The surface this binder covers is made largely of two loops that carry glutamates, with parts of neighbouring helices and strands and the start of the chain. It belongs to an Lrp/AsnC family transcriptional regulator from the Rhizobium/Agrobacterium group, and the binder is an antibody Fv.

Target sequence: MKPIFVQLRCAPGKTYEVADAIYKTELVSELYSTSGDWDLLLKIYLPEGEEIGKFVNEKIASIAGIERSLTTLTFTAF

Starting design: VH: QVQLKQSDAELVKPGASVKISCKASGYISRVNVSHWVKQKPEQGLDWIGYIYPANGWTKYNEKFKDKVTLTADKSSSTASMHLNSLTSEDSAVYFCKREVFELQYWGQGTTLTVSS VL: DILMTQSHKFMSTSVGDRVSITCKASQDIGDDLAWYQQKPGRSPKVLIYSASIRYTGVPDRFTGSGSGTDFTLTISNVQSEDLTDYFCQQSGINPLTFGVGTKLELK

Predicted structure:
Amino acid sequence: MKPIFVQLRCAPGKTYEVADAIYKTELVSELYSTSGDWDLLLKIYLPEGEEIGKFVNEKIASIAGIERSLTTLTFTAF
Amino acid sequence: QVQLKQSDAELVKPGASVKISCKASGYISRVNVSHWVKQKPEQGLDWIGYIYPANGWTKYNEKFKDKVTLTADKSSSTASMHLNSLTSEDSAVYFCKREVFELQYWGQGTTLTVSS
Amino acid sequence: DILMTQSHKFMSTSVGDRVSITCKASQDIGDDLAWYQQKPGRSPKVLIYSASIRYTGVPDRFTGSGSGTDFTLTISNVQSEDLTDYFCQQSGINPLTFGVGTKLELK
């Protein structure tokens, strides 16, 4: 599987509810609350053959309380 | 180290159903996916689909969606493939493959023979 | 579905030689290609992923190259245990698809 990172901006007061929903999907290897323009940072492993944008939209960004998402692809681990 | 053990070879009659299992020994992270692959002699490999054992989510190759049902049992670390309405075209070796983070593990294969 | 084509079903070589096995994708798959080795009666063994990255424990004599549609597995200093089947798999788009394989034989 291939790792990607997703940052989420949550609706005001919804960050814990969103984090709980994401945790319950059991898709994420790591989940953090963050400061700044984003509220949550996710590390997700995708199975071979999954289209990244479609997978994130269907399984993550569809969760109630999410206003924006940003997906960061990875290439090389150092 | 993770090892995958598949169920024994099966000899079955047309029209029957069969369950092929794939059990992991050792620790497997909840972040894993079980793929299934069909191999016929001289015809190469066909991807059947996958299951997320942790949440039960599945994806199927369209050509197998009416033939195959994938299941998983987290407590026994076992993924299973159910094949229905067997015909001679289903005779093949079936492999399970687990993706665990950036690693992959393969079962030894299960030979299915459908014979009248 | 993405068709993976290996132009040579059989290739002959000698121990110590250098051989290149080719694979073509029917559309651009970037670097989403894996190479597998399979011995008779055994499960596939991954050699290369992401077109050019050796999987852990794979000897340096195995090298993957290419991107887009044209890919090559090169085996330098061929060993007797290397005389078996090799196939490519695209890993970018479901359904995952495989080349039919190239059998490497002793000349």

Binder residues take the prefix H: for the heavy chain or L: for the light, numbered sequentially along each; unprefixed residues are the target's. Every effect reported here, like every structure, comes from computation rather than measurement. Each trial edits the best design so far, the incumbent, and is compared with it.

Trial 1. H:Tyr52 rests against Leu27 and Pro47, and H:Ala54 against Glu26. Is complex formation favoured or disfavoured by H:Tyr52Ile with H:Ala54Ser?

Prediction: Strongly disfavoured. The variant has no reliable placement on the target, so its contacts cannot explain the loss.

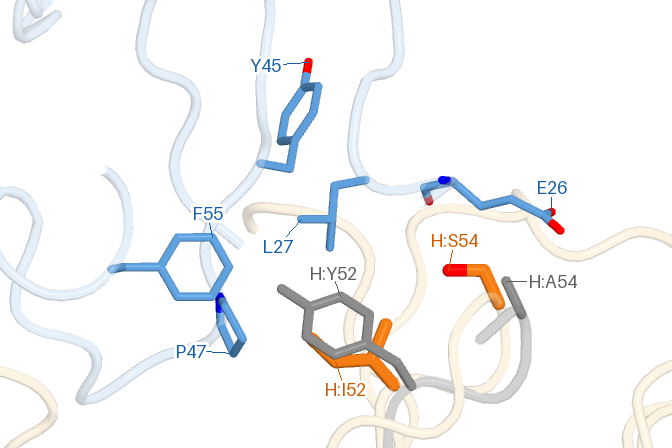
H:Tyr52Ile and H:Ala54Ser laid onto the earlier pose near Glu26, Leu27 and Pro47, with old side chains gray, new ones orange and target residues blue. Here and below, any dashes link polar atoms that lie close in one sampled model; the text follows the consensus of the predictions, so the two can differ.

Trial 2. H:Asn55 hydrogen-bonds to the Thr25 backbone, H:Glu102 touches Pro3 and Tyr45, and L:Asn94 hydrogen-bonds to Gly49 and Glu50. Is the variant with H:Asn55Tyr, H:Glu102Lys and L:Asn94Leu expected to be a stronger binder?

Prediction: No, it is a weaker binder. Its pose is uncertain; lost asparagine hydrogen bonds or the charge reversal could be responsible.

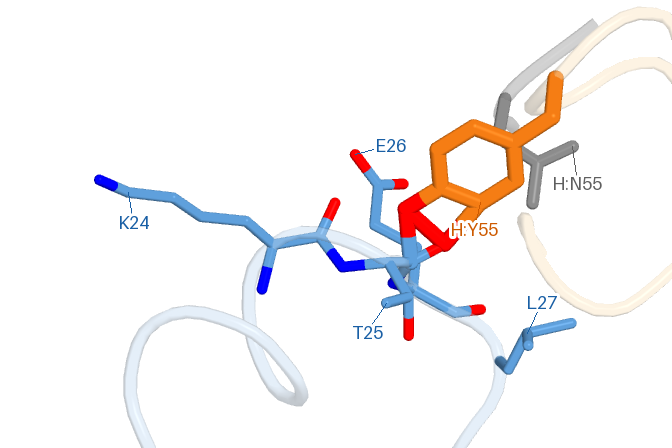
H:Asn55Tyr beside Thr25 and Glu26.

Trial 3. H:Val33 contacts Met1 and Pro47, while L:Asn94 holds Gly49 and Glu50. Would H:Val33Ile with L:Asn94Phe disrupt modelled binding?

Prediction: Yes, binding is disrupted. Both side chains grow and may crowd the loop from Pro47 to Glu50, although there is no dependable pose to check.

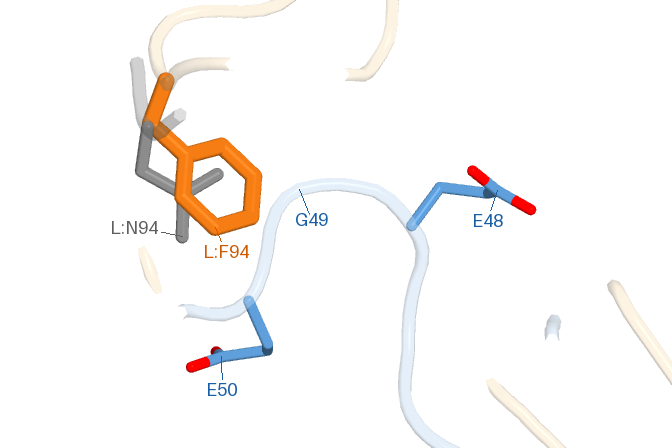
L:Asn94Phe beside Glu48, Gly49 and Glu50.

Trial 4. H:Tyr50 lies against Pro47 and hydrogen-bonds to Glu50, H:Tyr52 covers Leu27 and Pro47, and H:Phe101 meets Tyr45 and the Met1 backbone. Do H:Tyr50Lys, H:Tyr52Phe and H:Phe101Leu tighten or loosen the computed complex?

Prediction: They loosen it greatly. No clear pose emerges. Losing two aromatic rings and both tyrosine hydroxyls plausibly costs packing and hydrogen bonding.

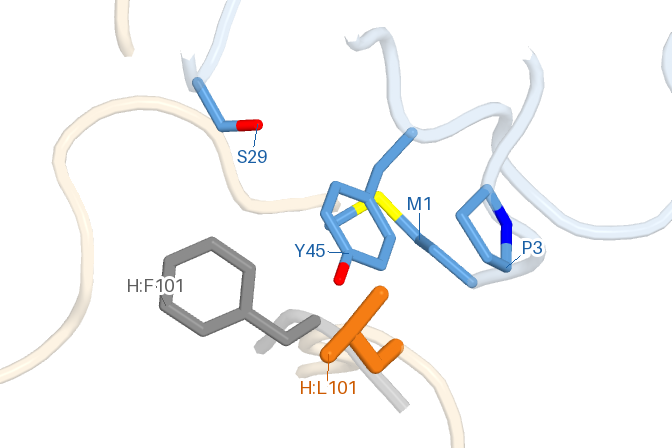
H:Phe101Leu laid onto the earlier pose near Met1 and Tyr45.

Trial 5. H:Phe101 leans on Tyr45 and shares a backbone hydrogen bond with Met1; L:Gly92 only grazes Gly49 and Glu50. Is the variant with H:Phe101Gly and L:Gly92Tyr predicted to be a poorer binder than the incumbent?

Prediction: No, it is a far better binder, and becomes the incumbent. Neither new residue makes much contact, so direct interactions do not explain the gain. Elsewhere, H:Arg30 trades the Val28 backbone for Tyr23, and H:Val31 leaves Tyr45 for Glu26 and Leu27, suggesting that the heavy chain settles differently.

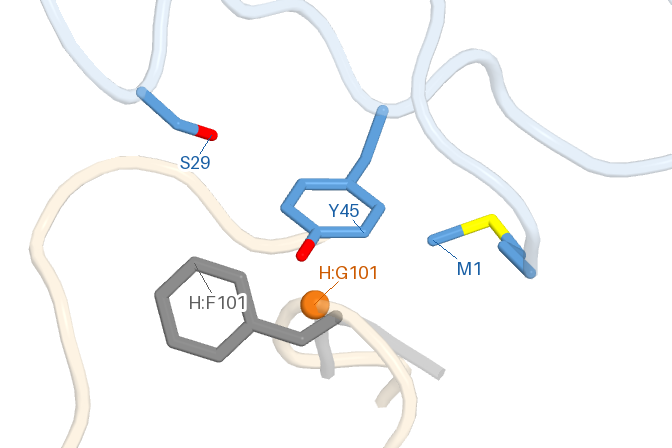
H:Phe101Gly beside Met1, Ser29 and Tyr45.

Trial 6. H:Arg30 hydrogen-bonds to Tyr23 and forms a salt bridge with Glu26, L:Asp31 pairs with Lys2, and L:Asn94 bonds to Gly49 and Glu50. Is complex formation favoured or disfavoured by H:Arg30Lys, L:Asp31Tyr and L:Asn94Tyr?

Prediction: Disfavoured. L:Tyr94 hydrogen-bonds to the Glu48 and Glu50 backbones, but the other two edited positions lose their salt bridges. Those losses may outweigh the gains, even though L:Asp32 takes over Lys2.

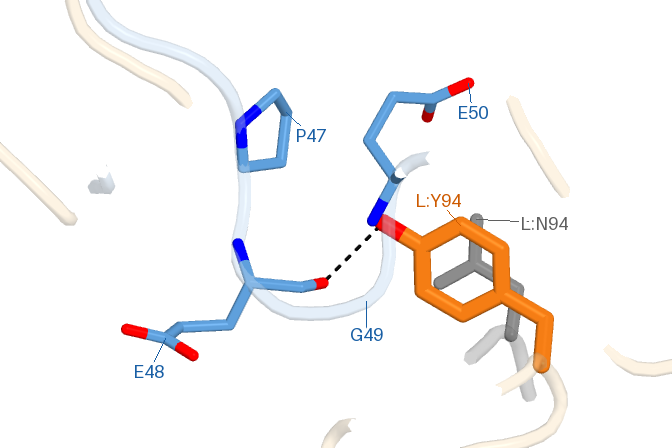
L:Asn94Tyr along the loop from Pro47 to Glu50.

Trial 7. H:Tyr52 still covers Leu27 and Pro47, and H:Ala54 touches Glu26. Is the variant with H:Tyr52Ile and H:Ala54Gly expected to be a stronger binder?

Prediction: No, it binds about as well, and the incumbent stays. H:Ile52 keeps the Leu27 contact, and H:Gly54 just brushes Glu26. The ring seems dispensable here, so the loss in trial 1 may reflect the serine or the earlier background.

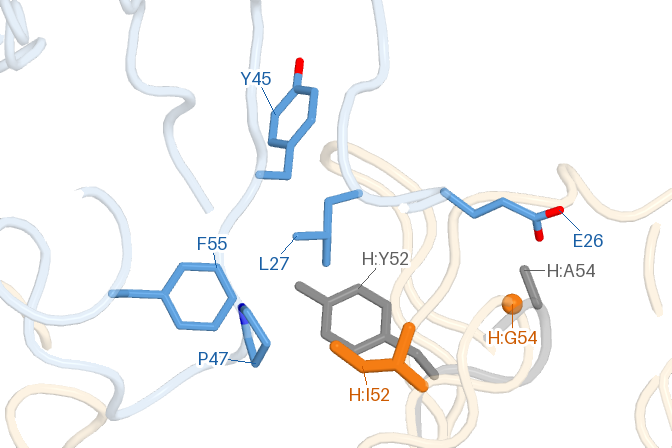
H:Tyr52Ile and H:Ala54Gly near Glu26, Leu27 and Pro47.

Trial 8. H:Trp57 lies against Leu27 and Lys59, while L:Ile93 scarcely reaches Gly49 and Glu51. Would H:Trp57Asp with L:Ile93Lys disrupt modelled binding?

Prediction: No, binding is enhanced, and both edits are carried forward. H:Asp57 forms a salt bridge with the target's Lys59, on a helix, whereas L:Lys93 only skims Gly49. The new charge pair is a likely reason, though the added lysine may also suit the acidic loop nearby.

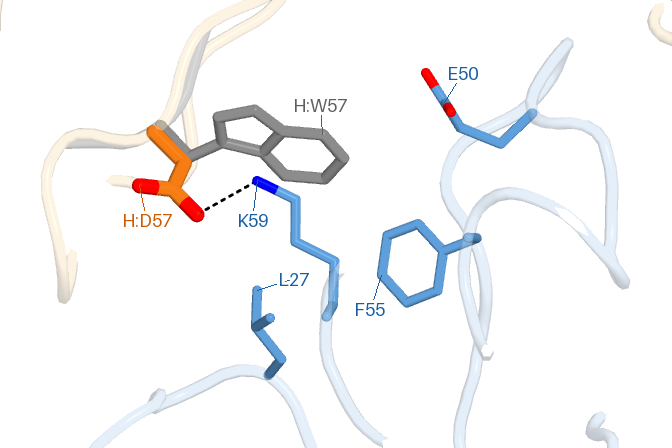
H:Trp57Asp near the target's Leu27 and Lys59.

Trial 9. H:Arg30 touches Tyr23 and pairs with Glu26, which H:Ala54 also contacts; L:Ser91 meets Glu48 and the Gly49 backbone. Do H:Arg30Lys, H:Ala54Ser and L:Ser91Thr tighten or loosen the computed complex?

Prediction: They loosen it. The new serine and threonine preserve the old contacts, but H:Lys30 makes no salt bridge, as in trial 6. Arginine's reach and broad charged tip may matter beyond charge alone.

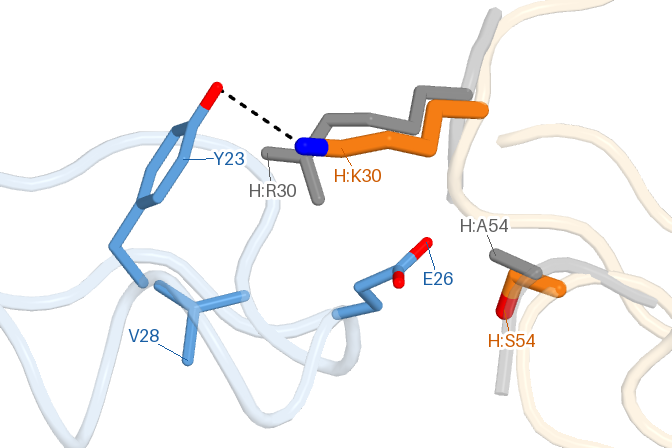
H:Arg30Lys and H:Ala54Ser near Tyr23 and Glu26.

Trial 10. H:Val33 and H:Tyr50 rest on Pro47, the tyrosine also hydrogen-bonds to Glu50, and L:Ser91 sits against Glu48. Is the variant with H:Val33Ile, H:Tyr50Phe and L:Ser91Asp predicted to be a poorer binder than the incumbent?

Prediction: Yes, a far poorer binder. Its placement is unresolved, but chemistry suggests two costs: phenylalanine lacks a hydroxyl for Glu50, and aspartate brings negative charge toward Glu48.

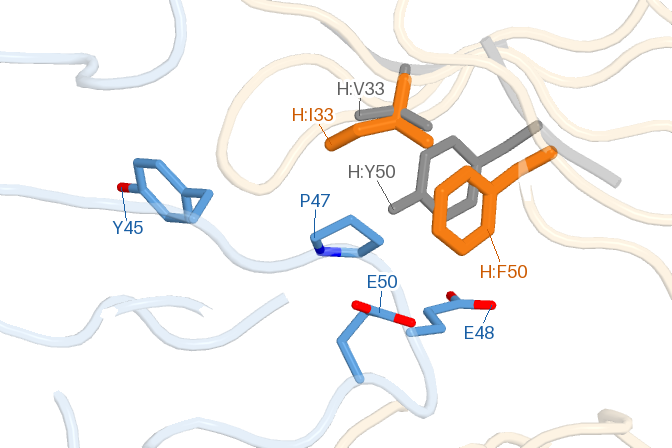
H:Tyr50Phe and H:Val33Ile near Pro47, Glu48 and Glu50.

Trial 11. H:Tyr50 spans Pro47 and Glu50, and H:Ala54 abuts Glu26. Is complex formation favoured or disfavoured by H:Tyr50Asn with H:Ala54Lys?

Prediction: Heavily disfavoured. The shorter H:Asn50 finds no lasting contact. H:Lys54 touches Glu26, but H:Arg30 loses its salt bridge there, so the hold on both loops probably suffers.

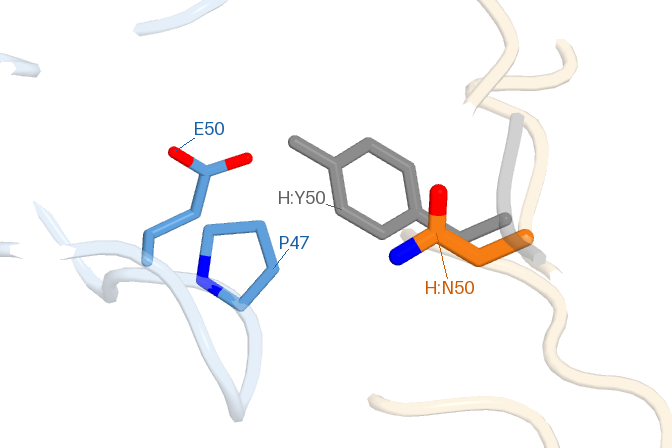
H:Tyr50Asn near Pro47 and Glu50.

Trial 12. L:Asn94 hydrogen-bonds to Glu50 and the Gly49 backbone, and L:Leu96 touches Glu48. Is the variant with L:Asn94Asp and L:Leu96Ile expected to be a stronger binder?

Prediction: No, it is a much weaker binder. L:Ile96 contacts Glu48 and Gly49, while L:Asp94 retains only the backbone bond. Replacing a hydrogen-bond donor with a negative charge beside Glu50 is the likelier cost.

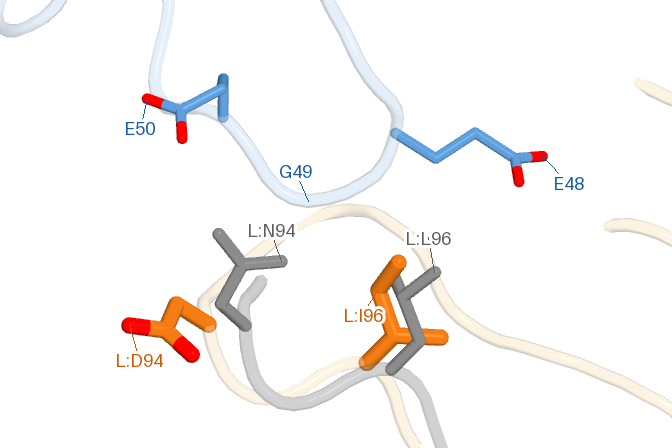
L:Asn94Asp and L:Leu96Ile beside Glu48, Gly49 and Glu50.

Trial 13. H:Tyr52 contacts Leu27 and Pro47, H:Ala54 meets Glu26, and L:Ser91 meets Glu48 and Gly49. Would H:Tyr52Leu, H:Ala54Asn and L:Ser91Asp disrupt modelled binding?

Prediction: Yes, severely. H:Leu52 hardly reaches its partners, H:Asn54 stays on Glu26, and L:Asp91 places its charge close to Glu48. Repulsion would fit trial 10 too, though thinner packing may contribute.

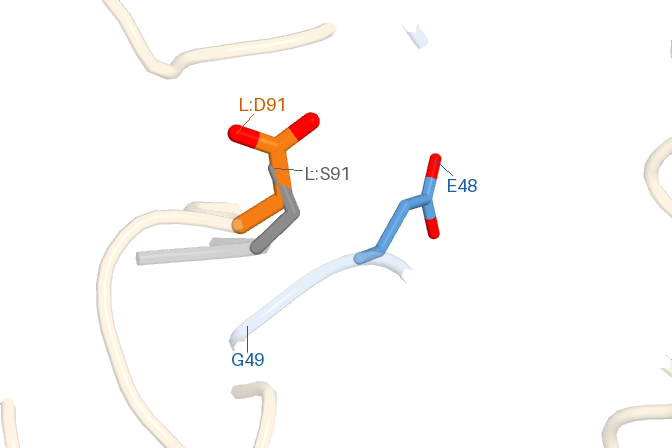
L:Ser91Asp beside Glu48 and Gly49.

Trial 14. H:Val33 rests on Pro47, and H:His35 makes only glancing contact with Glu48. Do H:Val33Phe and H:His35Arg tighten or loosen the computed complex?

Prediction: They loosen it. H:Phe33 adds contact with Met1, but H:Arg35 forms no salt bridge, and H:Lys97 loses its own with Glu48. Hydrogen bonds to the Thr25 and Glu48 backbones also go, suggesting that the added bulk unsettles existing interactions.

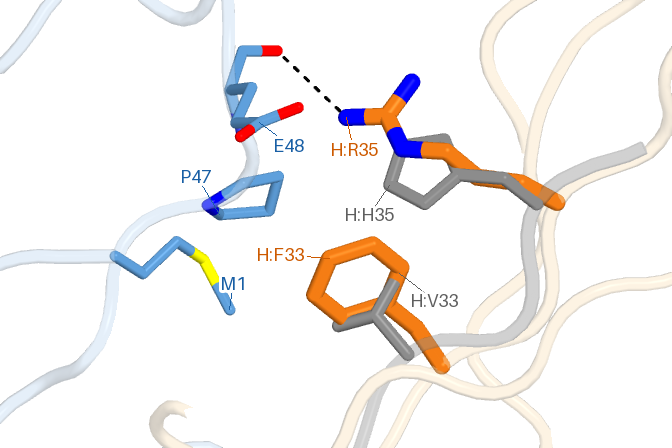
H:Val33Phe and H:His35Arg near Met1, Pro47 and Glu48.

Trial 15. H:Gly101 grazes Met1 and Tyr45, L:Ser91 meets Glu48 and Gly49, and L:Asn94 bonds to Gly49 and Glu50. Is the variant with H:Gly101Glu, L:Ser91Thr and L:Asn94Leu predicted to be a poorer binder than the incumbent?

Prediction: No, it is a better binder, and all three edits are kept. H:Glu101 restores the Met1 backbone bond and Tyr45 packing, L:Thr91 preserves its contacts, and L:Leu94 lies across Gly49 and Glu50 with its backbone bond intact. Added packing may explain the gain, but no single edit can take the credit.

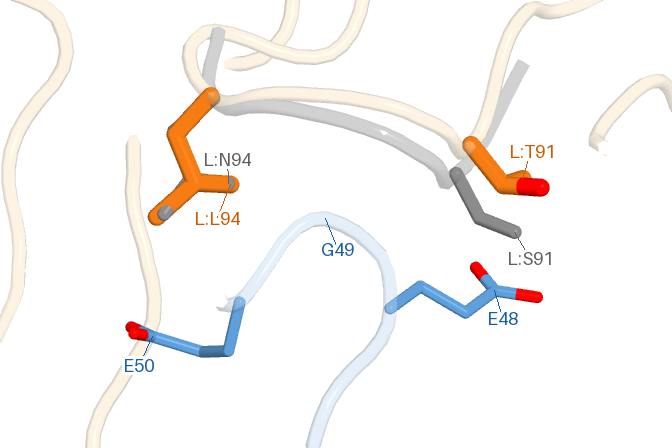
L:Asn94Leu and L:Ser91Thr beside Glu48, Gly49 and Glu50.

Trial 16. H:Val31 touches Leu27, H:Glu101 meets Met1 and Tyr45, and L:Leu94 covers Gly49 and Glu50. Is complex formation favoured or disfavoured by H:Val31Phe, H:Glu101Tyr and L:Leu94Thr?

Prediction: Strongly disfavoured. H:Phe31 spreads from Leu27 to Ser29 and H:Tyr101 keeps the old contacts, but L:Thr94 loses Glu50. H:Ala54 and H:Asn55 also come off Glu26, perhaps because the new rings shift the heavy chain.

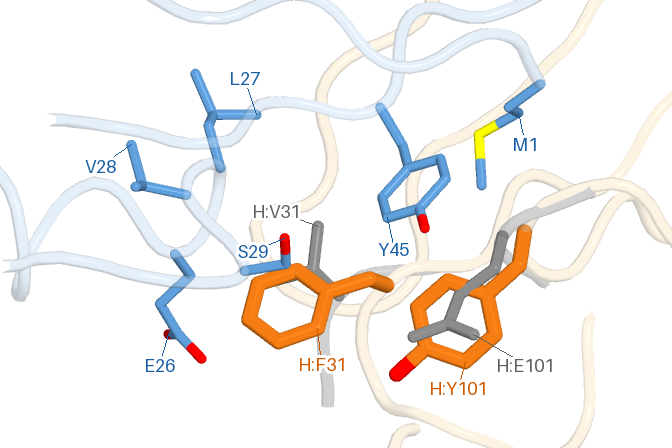
H:Val31Phe and H:Glu101Tyr near Met1, Leu27, Ser29 and Tyr45.

Trial 17. H:Glu101 again starts against Met1 and Tyr45, and L:Leu94 against Gly49 and Glu50. Is the variant with H:Glu101Arg and L:Leu94Asn expected to be a stronger binder?

Prediction: No, it binds about as well, so the incumbent stays. H:Arg101 keeps both contacts and pairs with Glu30, but sits near the positive Lys43. L:Asn94 exchanges packing against Glu50 for a hydrogen bond. These gains and costs may cancel.

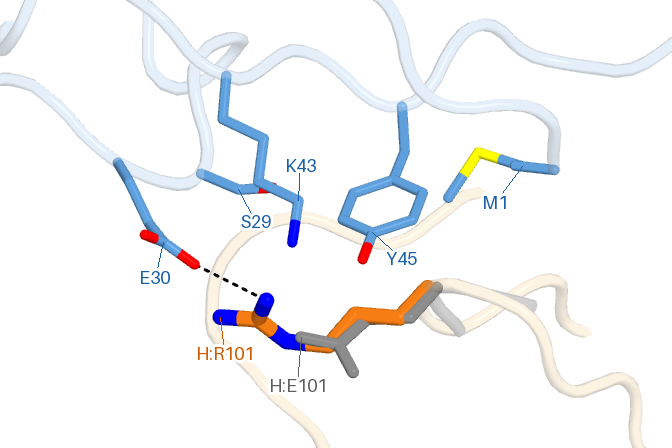
H:Glu101Arg near Met1, Glu30, Lys43 and Tyr45.

Trial 18. H:Tyr50 covers Pro47 and hydrogen-bonds to Glu50, while H:Glu101 holds the Met1 backbone and touches Tyr45. Would H:Tyr50Lys with H:Glu101Trp disrupt modelled binding?

Prediction: Yes, greatly. H:Lys50 pairs with Glu50 and bonds to the Glu48 backbone but leaves Pro47. H:Trp101 spreads from Glu26 to Ser29 and gives up Met1, while H:Arg30 loses its salt bridge and H:Asn55 its hydrogen bond. The new contacts apparently displace more useful ones.

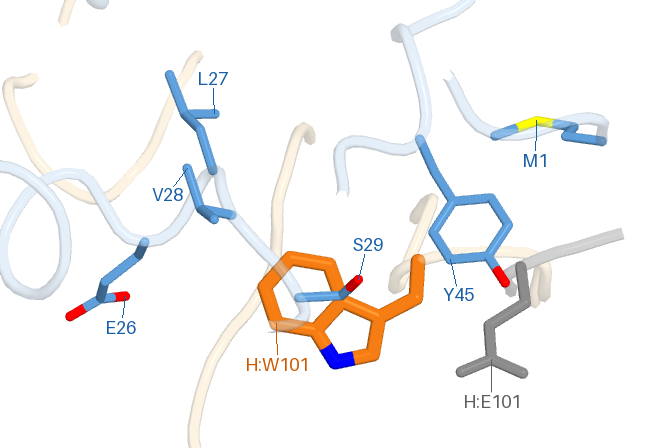
H:Glu101Trp near Met1, Tyr45 and the stretch from Glu26 to Ser29.

The best design overall is that of trial 15, predicted to bind far better than the start. It carries H:Trp57Asp, H:Phe101Glu, L:Ser91Thr, L:Gly92Tyr, L:Ile93Lys and L:Asn94Leu, and its interface is modelled with confidence.

Final design: VH: QVQLKQSDAELVKPGASVKISCKASGYISRVNVSHWVKQKPEQGLDWIGYIYPANGDTKYNEKFKDKVTLTADKSSSTASMHLNSLTSEDSAVYFCKREVEELQYWGQGTTLTVSS VL: DILMTQSHKFMSTSVGDRVSITCKASQDIGDDLAWYQQKPGRSPKVLIYSASIRYTGVPDRFTGSGSGTDFTLTISNVQSEDLTDYFCQQTYKLPLTFGVGTKLELK

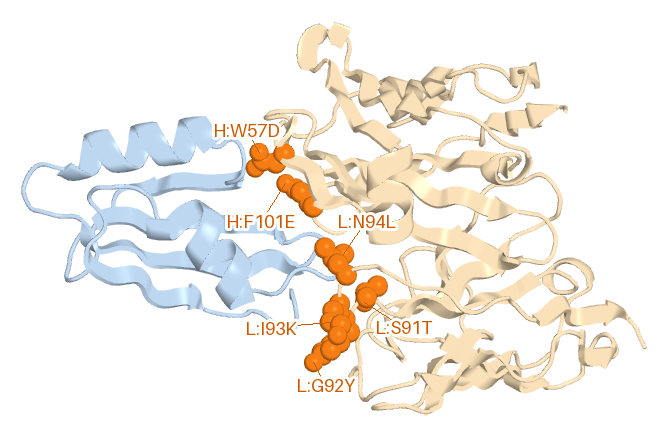
The whole final complex, with the target pale blue, the binder pale orange and side chains that differ from the start as orange spheres.

Because every edit comes with others, preferences at single positions remain inferences. On the loop from Pro47 to Glu50, the predictions favour H:Tyr50 for both packing and hydrogen bonding, a compact H:Val33, and the positive H:Lys97 and H:Lys59 opposite Glu48 and Glu50. They favour serine or threonine at L:91 and leucine or asparagine at L:94, uncharged residues whose backbones bond to Gly49.

Around Glu26 and Leu27, they favour arginine at H:30, alanine or glycine at H:54, and hydrophobic contact from H:Val31 and a tyrosine or isoleucine at H:52. Aspartate at H:57 suits the target's Lys59. Position H:101 accepts glycine, glutamate or arginine, the latter two lying against Tyr45.

The predictions argue against replacing H:Tyr50, placing acids at L:91 or L:94, and adding large rings at H:31, H:33, H:101 or L:94. Above all, they favour side chains that fit both loops while leaving the salt bridges to the target's glutamates intact.